The target is the ParE toxin of the type II toxin-antitoxin system parDE from Algoriphagus.

Target sequence (residues unprefixed): MEFVWTYNASEEYIQILEYLEKKWSLRVANKFVQDVDEKLELLLTNYYTFQKVEEKKVQKFLINKHITLFYLVEGKKIVLLHFWNNSQDPNKLSL

Starting antibody Fv (heavy chain H:, light chain L:, each numbered sequentially): VH: EVQLVESGGGLVKPGGSLKLSCAASGFNIEDYAMSWVRQTPEKRLEWVAMIRALTGYTYYPDSVKGRFTISRDNAKNTLYLQMSSLRSEDTAMYYCARAMYPYYFDYWGQGTLVTVSA VL: DIQMTQSPASQSASLGESVTITCLASQTIDKYLAWYQQKPGKSPQLLIYAASKLADGVPSRFSGSGSGTKFSFKISSLQAEDFVSYYCQQSYDYPLTFGGGTKLEIK

Computed backbone of the complex, before any changes:
Amino acid sequence: MEFVWTYNASEEYIQILEYLEKKWSLRVANKFVQDVDEKLELLLTNYYTFQKVEEKKVQKFLINKHITLFYLVEGKKIVLLHFWNNSQDPNKLSL
Amino acid sequence: EVQLVESGGGLVKPGGSLKLSCAASGFNIEDYAMSWVRQTPEKRLEWVAMIRALTGYTYYPDSVKGRFTISRDNAKNTLYLQMSSLRSEDTAMYYCARAMYPYYFDYWGQGTLVTVSA
Amino acid sequence: DIQMTQSPASQSASLGESVTITCLASQTIDKYLAWYQQKPGKSPQLLIYAASKLADGVPSRFSGSGSGTKFSFKISSLQAEDFVSYYCQQSYDYPLTFGGGTKLEIK
């Protein structure tokens, strides 16, 4: 089981990091990286423990109170679709 | 093949200015954070500037803030360091480096020497 | 600023031995530590990132460990080309800072 980062997810992840780094600090941006890593490991644990497989269905997972991860499962891949700022205009979200 | 080639180093008097260039090939600099790191004659490594890929935000340590400006020209695939108000402690080999998040430097140029001396 | 105290400043060892180099951070830096090798007259080259992850193409005789404030870098079965300088670097917060370096010399 491996993670696949789409162009949109990668760009949004970096955008969030650059924003946090500028507005707050590099330390805060690094905490976000840690939060994402922990949540991605939790996704793997849930997959292997409960075998909850909803193939090709867009699912969401809260990273923290501000950021939601959108993803889907395709075979042995967890495809990361978006890192979404929950305060953004929902009309800009494209799935 | 990733390559970084610095140029523009030389001898300059205290209070002077110098602009360093770093030509990149094998990747687009607009896609990566880019940095300047210097090595003093005592062999100490010091980070001196960072520019972010997407936003272009820049970061500097206090030792050079207000005197050094990192910039890039994406069309020329070239990174720059504009240095002003140079001091003897700025004497160093200046390396251009590509930064990966969380900010380790996976590719370095060969360096260009800056000597600040009366 | 986060200070990185690297020790030893120099170390003598023989071919085939193992050596360990230590970096201490003045405050927690979690796992945000990299190790570089620098050959004489050359620029630094990345060996390890995230405290323990080997960069591509780096031989497995190199390893890193640690988190928080104390980090170790180990070379197992020293080869002739390993007798050069090594630096740690933190990326937990700005300004990015390096350890003072360790020069490894053949005995």

All structures and outcomes here are computed predictions of the interface, not measurements.

## Mutant 1

What does H:Y59->L + L:Y32->W + L:L96->P do? H:Y59 lies against target E21 and K22, hydrogen-bonding the K22 backbone, L:Y32 holds N30, and L:L96 grazes L26.

It ranks worse than the start, which remains the working design. No reliable pose emerges, so the cause is unclear.

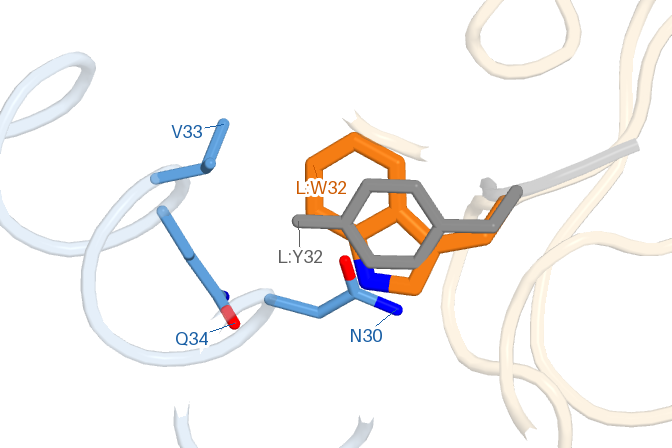
L:Y32->W near N30, V33 and Q34, with the old side chain gray, the new one orange and target residues blue. In every panel, a dashed line is a polar contact in that particular model; a bond that most other predictions lack is treated as absent in the text.

## Mutant 2

Is there room for H:L54->F + L:D93->E? H:L54 rests on I14 and Q15, its backbone bonded to E18, while L:D93 forms a salt bridge with R27.

The calculation disfavors the pair and leaves its placement uncertain. Either larger side chain might fit poorly.

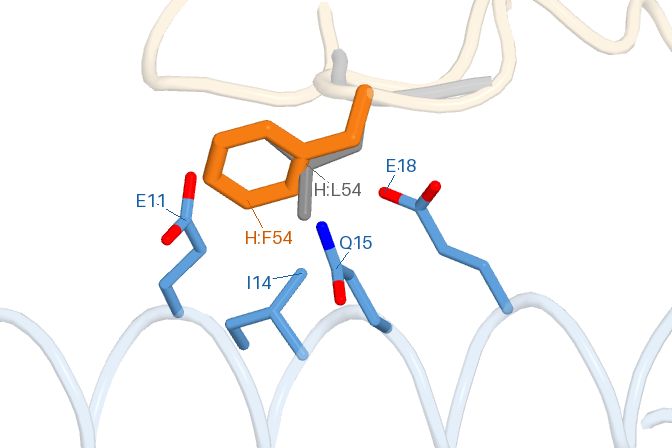
H:L54->F near E11, I14, Q15 and E18.

## Mutant 3

How does CDR-L3 take L:S91->Y + L:L96->F? The serine's backbone hydrogen-bonds N30, and the leucine only brushes L26.

This mutant scores below the working design, without a dependable pose. The added rings may crowd the loop.

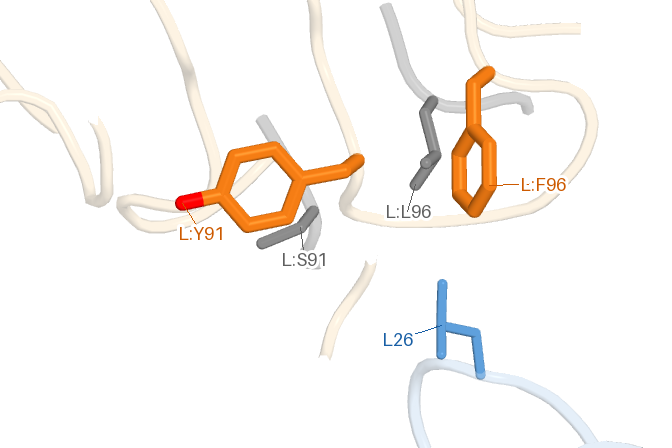
L:S91->Y + L:L96->F near L26.

## Mutant 4

What about H:Y57->E, in CDR-H2? The tyrosine leans on K22.

The mutation is predicted to be harmful, and the binding geometry is unresolved. An opposite charge near the lysine is apparently not enough.

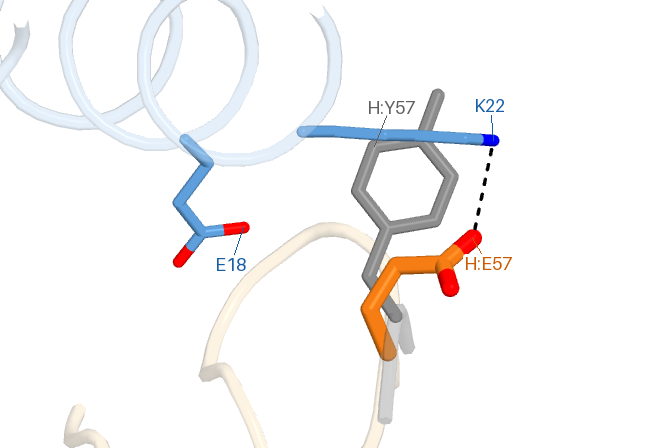
H:Y57->E near E18 and K22.

## Mutant 5

Does L:S91->H + L:Y92->N suit CDR-L3? Both original residues bond to N30 through their backbones, and the tyrosine also covers R27.

It ranks worse, with no trustworthy pose. Backbone bonds can depend on loop shape, which these side chains might alter.

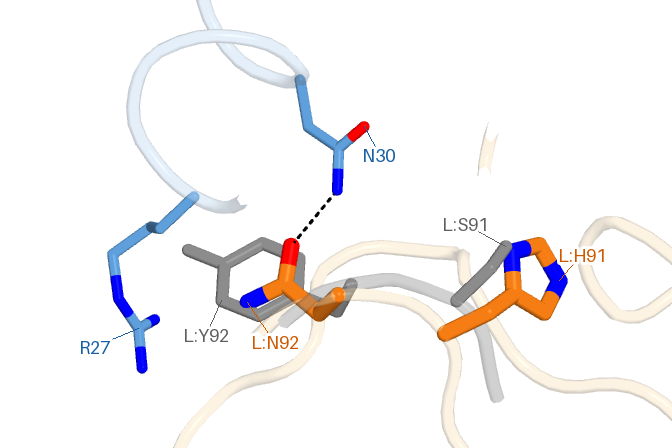
L:S91->H + L:Y92->N near R27 and N30.

## Mutant 6

What follows from H:Y57->R + H:Y101->L + H:Y103->F? H:Y57 touches K22. H:Y101 sits on L17 and V33 and bonds to N30, while H:Y103 bonds to E21 and touches L26.

The combination is disfavored and cannot be placed reliably. Lost hydroxyls or repulsion from K22 could contribute.

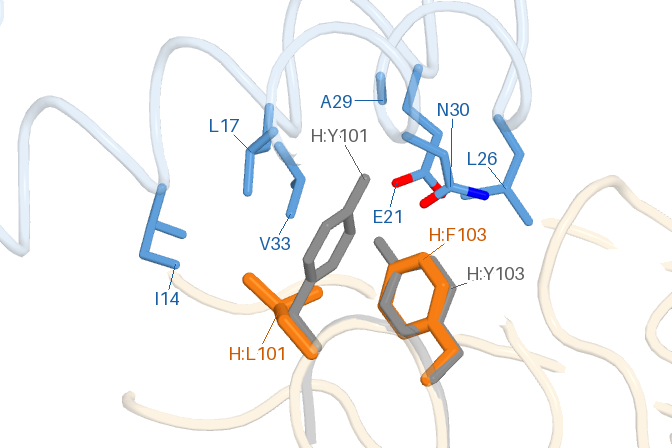
H:Y101->L + H:Y103->F, overlaid on the earlier pose, near L17, E21, L26, N30 and V33.

## Mutant 7

Do the charges of H:A53->K + L:K31->D help? H:A53 just reaches E18, and L:K31 just reaches D37.

Together they score below the working design, with an uncertain pose. An aspartate near D37 could be repelled, but neither mutation is isolated.

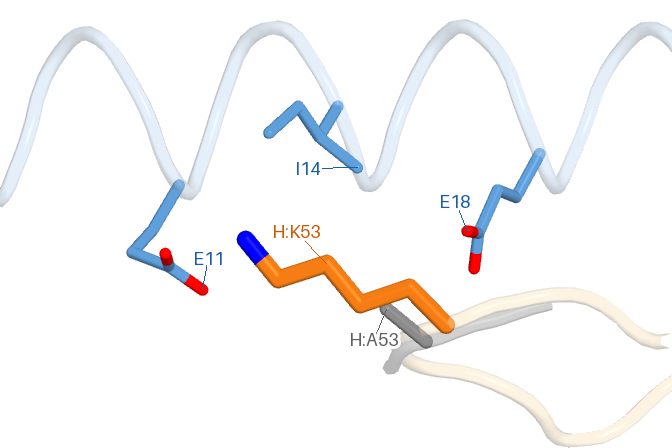
H:A53->K near E11, I14 and E18.

## Mutant 8

How does L:D30->N + L:Y32->I + L:Y94->R fare? L:D30 grazes Q34, L:Y32 bonds to the N30 backbone, and L:Y94 bonds to E21 and touches L26.

It is predicted to be harmless, ranking about level, and is not kept. The asparagine bonds to Q34, the isoleucine only packs against N30, and the arginine pairs with E21. Meanwhile H:Y59 loses K22, and H:R52 its salt bridge to E18, so gains and losses may cancel.

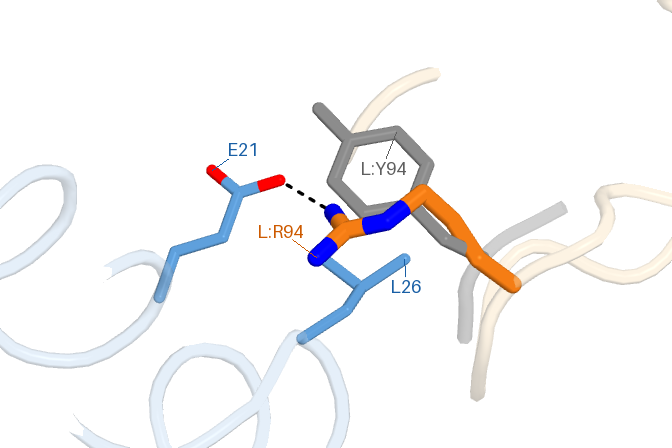
L:Y94->R near E21 and L26.

## Mutant 9

And L:Y94->W alone? The tyrosine lies across E21 and L26, hydrogen-bonding the glutamate.

Tryptophan ranks worse and yields no convincing pose. Since arginine is tolerated in mutant 8, the broad, rigid ring may be the difficulty.

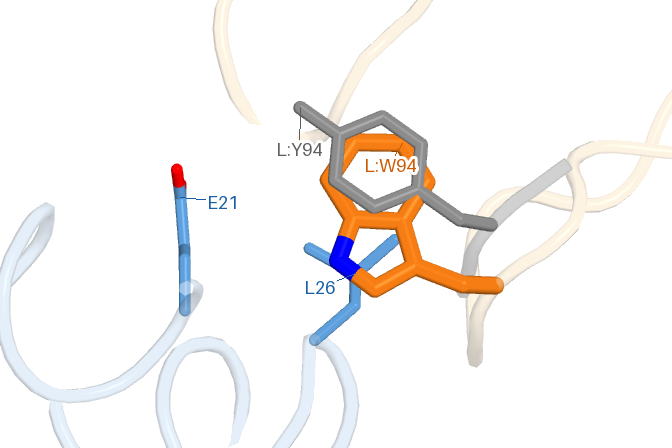
L:Y94->W near E21 and L26.

## Mutant 10

What comes of H:Y101->F + H:Y103->D + L:Y92->F? These tyrosines contact L17, N30 and V33; E21 and L26; and R27 and N30, respectively.

The calculation disfavors the set and settles on no firm pose. Placing an acid beside E21 is one plausible cost.

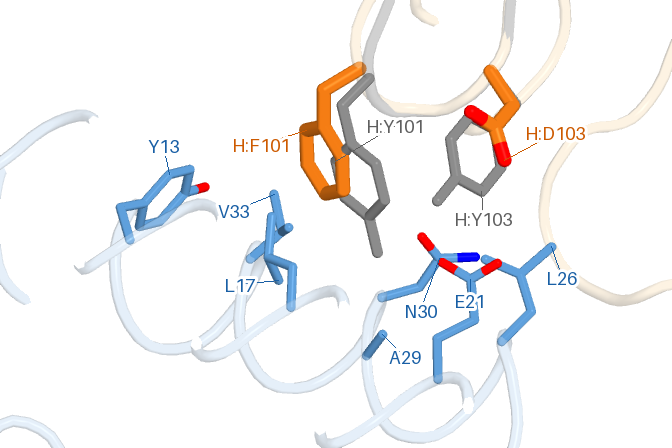
H:Y101->F + H:Y103->D, overlaid on the earlier pose, near L17, E21, L26 and N30.

## Mutant 11

Does H:Y59->R + L:Y92->F + L:D93->W suit the target? H:Y59 meets E21 and K22, and both light-chain residues meet R27, the aspartate through a salt bridge.

It is predicted to be harmful, and its pose is doubtful. Removing the acid that faces R27 may matter.

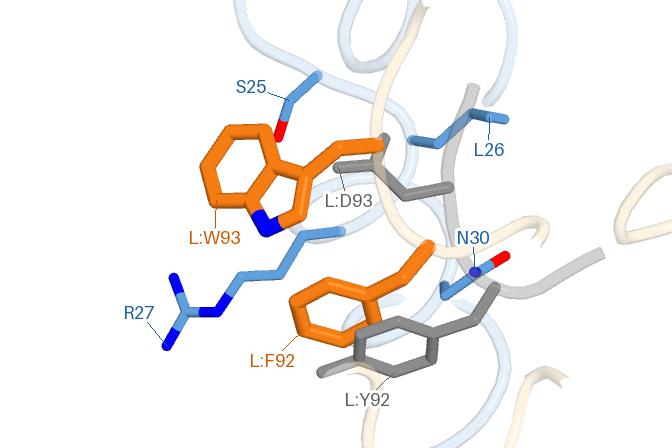
L:Y92->F + L:D93->W near S25, L26, R27 and N30.

## Mutant 12

Can H:Y57->L stand in for the ring that rests on K22?

Leucine scores below tyrosine, with no reliable placement. Hydrophobicity alone does not seem to reproduce what the ring provides.

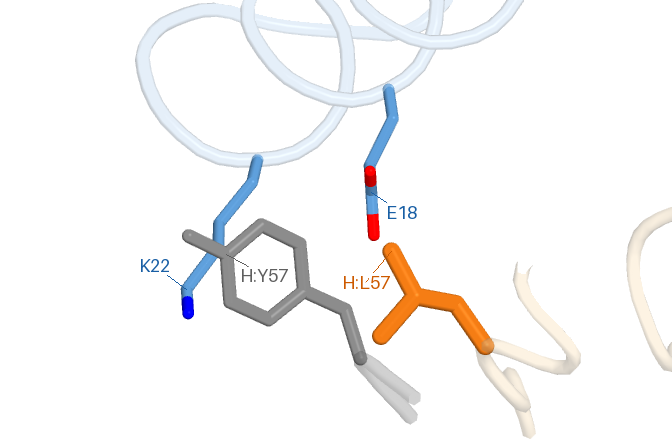
H:Y57->L near E18 and K22.

## Mutant 13

What happens with H:Y59->R + H:Y103->R? Both tyrosines touch E21, with H:Y59 also reaching K22 and H:Y103 reaching L26.

The mutant ranks worse and has no settled pose. Arginines could pair with E21, but may pack less well than the rings.

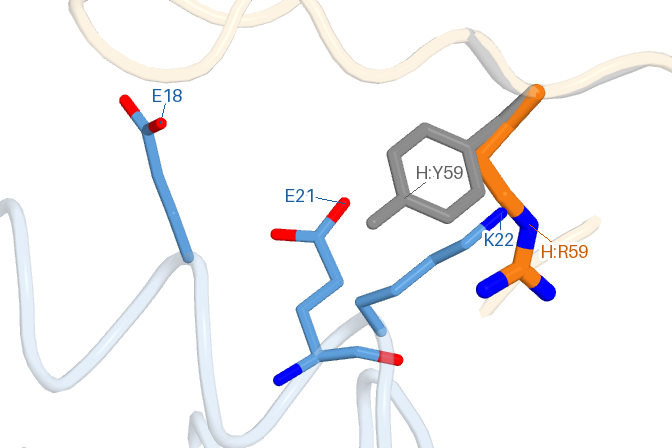
H:Y59->R, overlaid on the earlier pose, near E18, E21 and K22.

## Mutant 14

What does H:A33->S + H:L54->I change? H:A33 has no steady target contact, while H:L54 covers I14 and Q15 and bonds to E18 through its backbone.

The pair ranks better and becomes the working design. The isoleucine keeps those contacts and extends its packing to E11 and E18, which the serine grazes. H:Y59 and H:Y101 gain hydrogen bonds to E21, while H:Y103 loses its own and H:R52 loses its E18 salt bridge. The branched side chain may fit the helix more closely, though credit cannot be divided.

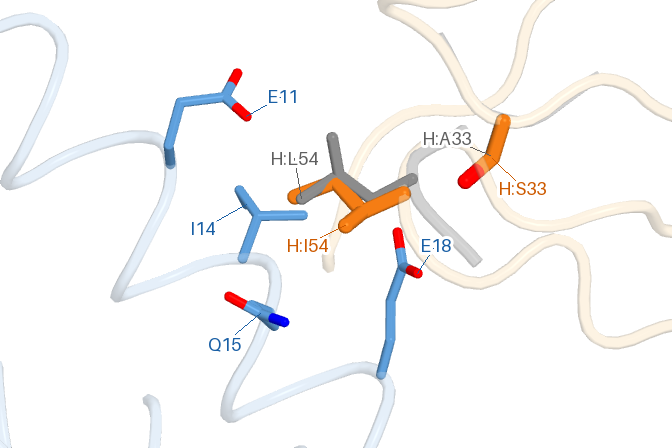
H:A33->S + H:L54->I near E11, I14, Q15 and E18.

## Mutant 15

What is the effect of L:Y32->F? The tyrosine lies against N30 and hydrogen-bonds its backbone.

The calculation favors this mutation, and it is carried forward. The hydrogen bond goes, but the ring now spans N30, V33 and Q34, and L:D30 settles against Q34. Broader packing probably outweighs the hydroxyl, even as H:I54 slips off E11 and H:Y59 off K22.

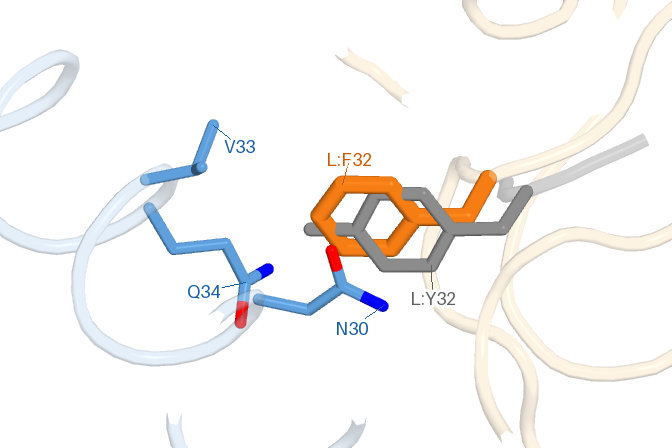
L:Y32->F near N30, V33 and Q34.

## Mutant 16

How does CDR-H2 respond to H:A53->K + H:Y57->D? The alanine's backbone now bonds to E18, and the tyrosine still rests on K22.

This scores above the working design and replaces it. The lysine keeps the backbone bond and forms a salt bridge with E11, and the aspartate forms one with K22. Matched charges likely help. Yet the same lysine in mutant 7 and glutamate in mutant 4 rank worse, so the surrounding mutations, or the acid's length, may matter.

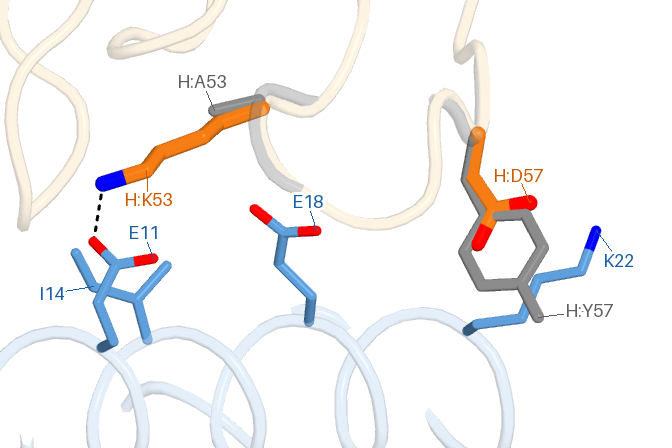
H:A53->K + H:Y57->D near E11, I14, E18 and K22.

## Mutant 17

Where does H:R52->A + H:Y101->R + L:Y92->D lead? H:R52 touches E18 and pairs with E21. H:Y101 now lies on I14 and L17 and bonds to E18, and L:Y92 covers R27, its backbone bonded to N30.

The set is predicted to be helpful and joins the working design. H:R101 takes over the E21 salt bridge while touching L17, and H:A52 still meets E18. L:D92 keeps the N30 bond and adds a salt bridge and a backbone hydrogen bond with R27. Charge pairing could explain why these fare better than earlier neutral replacements at H:101 and L:92, though none is tested alone.

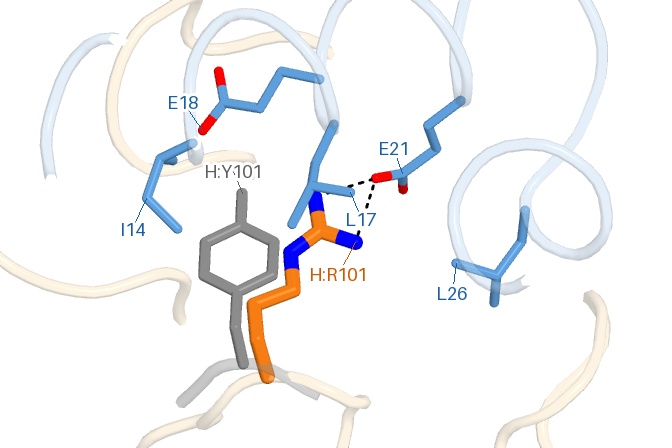
H:Y101->R near I14, L17, E18, E21 and L26.

## Mutant 18

What about L:D30->N + L:Y94->F? The aspartate now bonds to and packs against Q34, while the tyrosine bonds to E21 and touches L26.

The ranking is essentially unchanged, and the working design stays. The asparagine only skims Q34, and the phenylalanine keeps just L26. The lost hydrogen bonds appear dispensable, perhaps partly because H:R101 also engages E21.

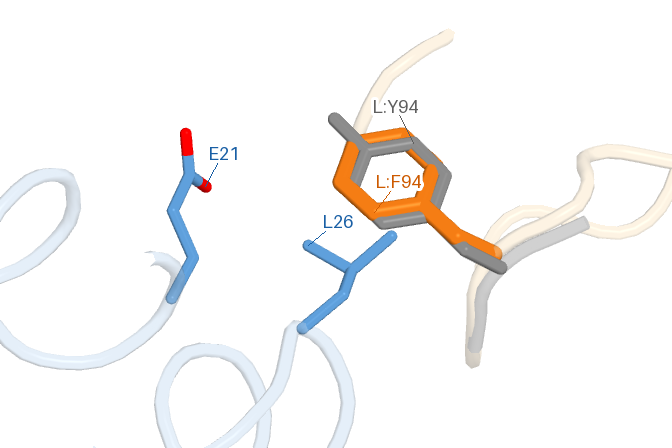
L:D30->N is paired in this mutant with the mutation shown, L:Y94->F, near E21 and L26.

## What does this target want?

Mutant 17 is the best design, ranking far above the start with a confidently predicted interface. It carries H:A33->S + H:R52->A + H:A53->K + H:L54->I + H:Y57->D + H:Y101->R + L:Y32->F + L:Y92->D.

Final sequence: VH: EVQLVESGGGLVKPGGSLKLSCAASGFNIEDYSMSWVRQTPEKRLEWVAMIAKITGDTYYPDSVKGRFTISRDNAKNTLYLQMSSLRSEDTAMYYCARAMRPYYFDYWGQGTLVTVSA VL: DIQMTQSPASQSASLGESVTITCLASQTIDKFLAWYQQKPGKSPQLLIYAASKLADGVPSRFSGSGSGTKFSFKISSLQAEDFVSYYCQQSDDYPLTFGGGTKLEIK

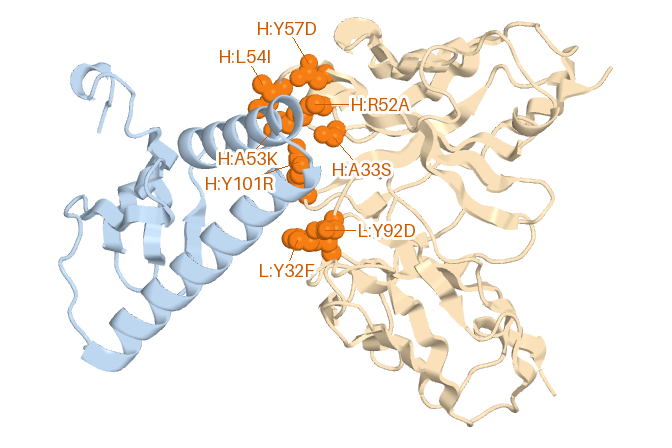
The final complex, with the target pale blue, the binder pale orange and side chains that differ from the start as orange spheres.

The predictions favor matching charges along the target's helices: lysine at H:53 for E11, arginine at H:101 for E21, and aspartates at L:92 and L:93 beside R27. Aspartate at H:57 faces K22, although the final model shows only packing there.

They also favor well-fitted packing, with isoleucine at H:54 over I14 and Q15, phenylalanine at L:32 over N30, V33 and Q34, and tyrosines retained at H:59 and H:103 around E21. Backbone hydrogen bonds from H:53 through H:55 to E18, and from L:91 and L:92 to N30, anchor the modelled loops. L:30 and L:94 tolerate some variation.

The clearest things to avoid are tryptophan at L:94 and, in the starting background, glutamate or leucine at H:57. Larger rings at H:54, L:32 and L:91, and replacements of H:Y59 or H:Y103, are disfavored only in combinations, so those warnings are less certain.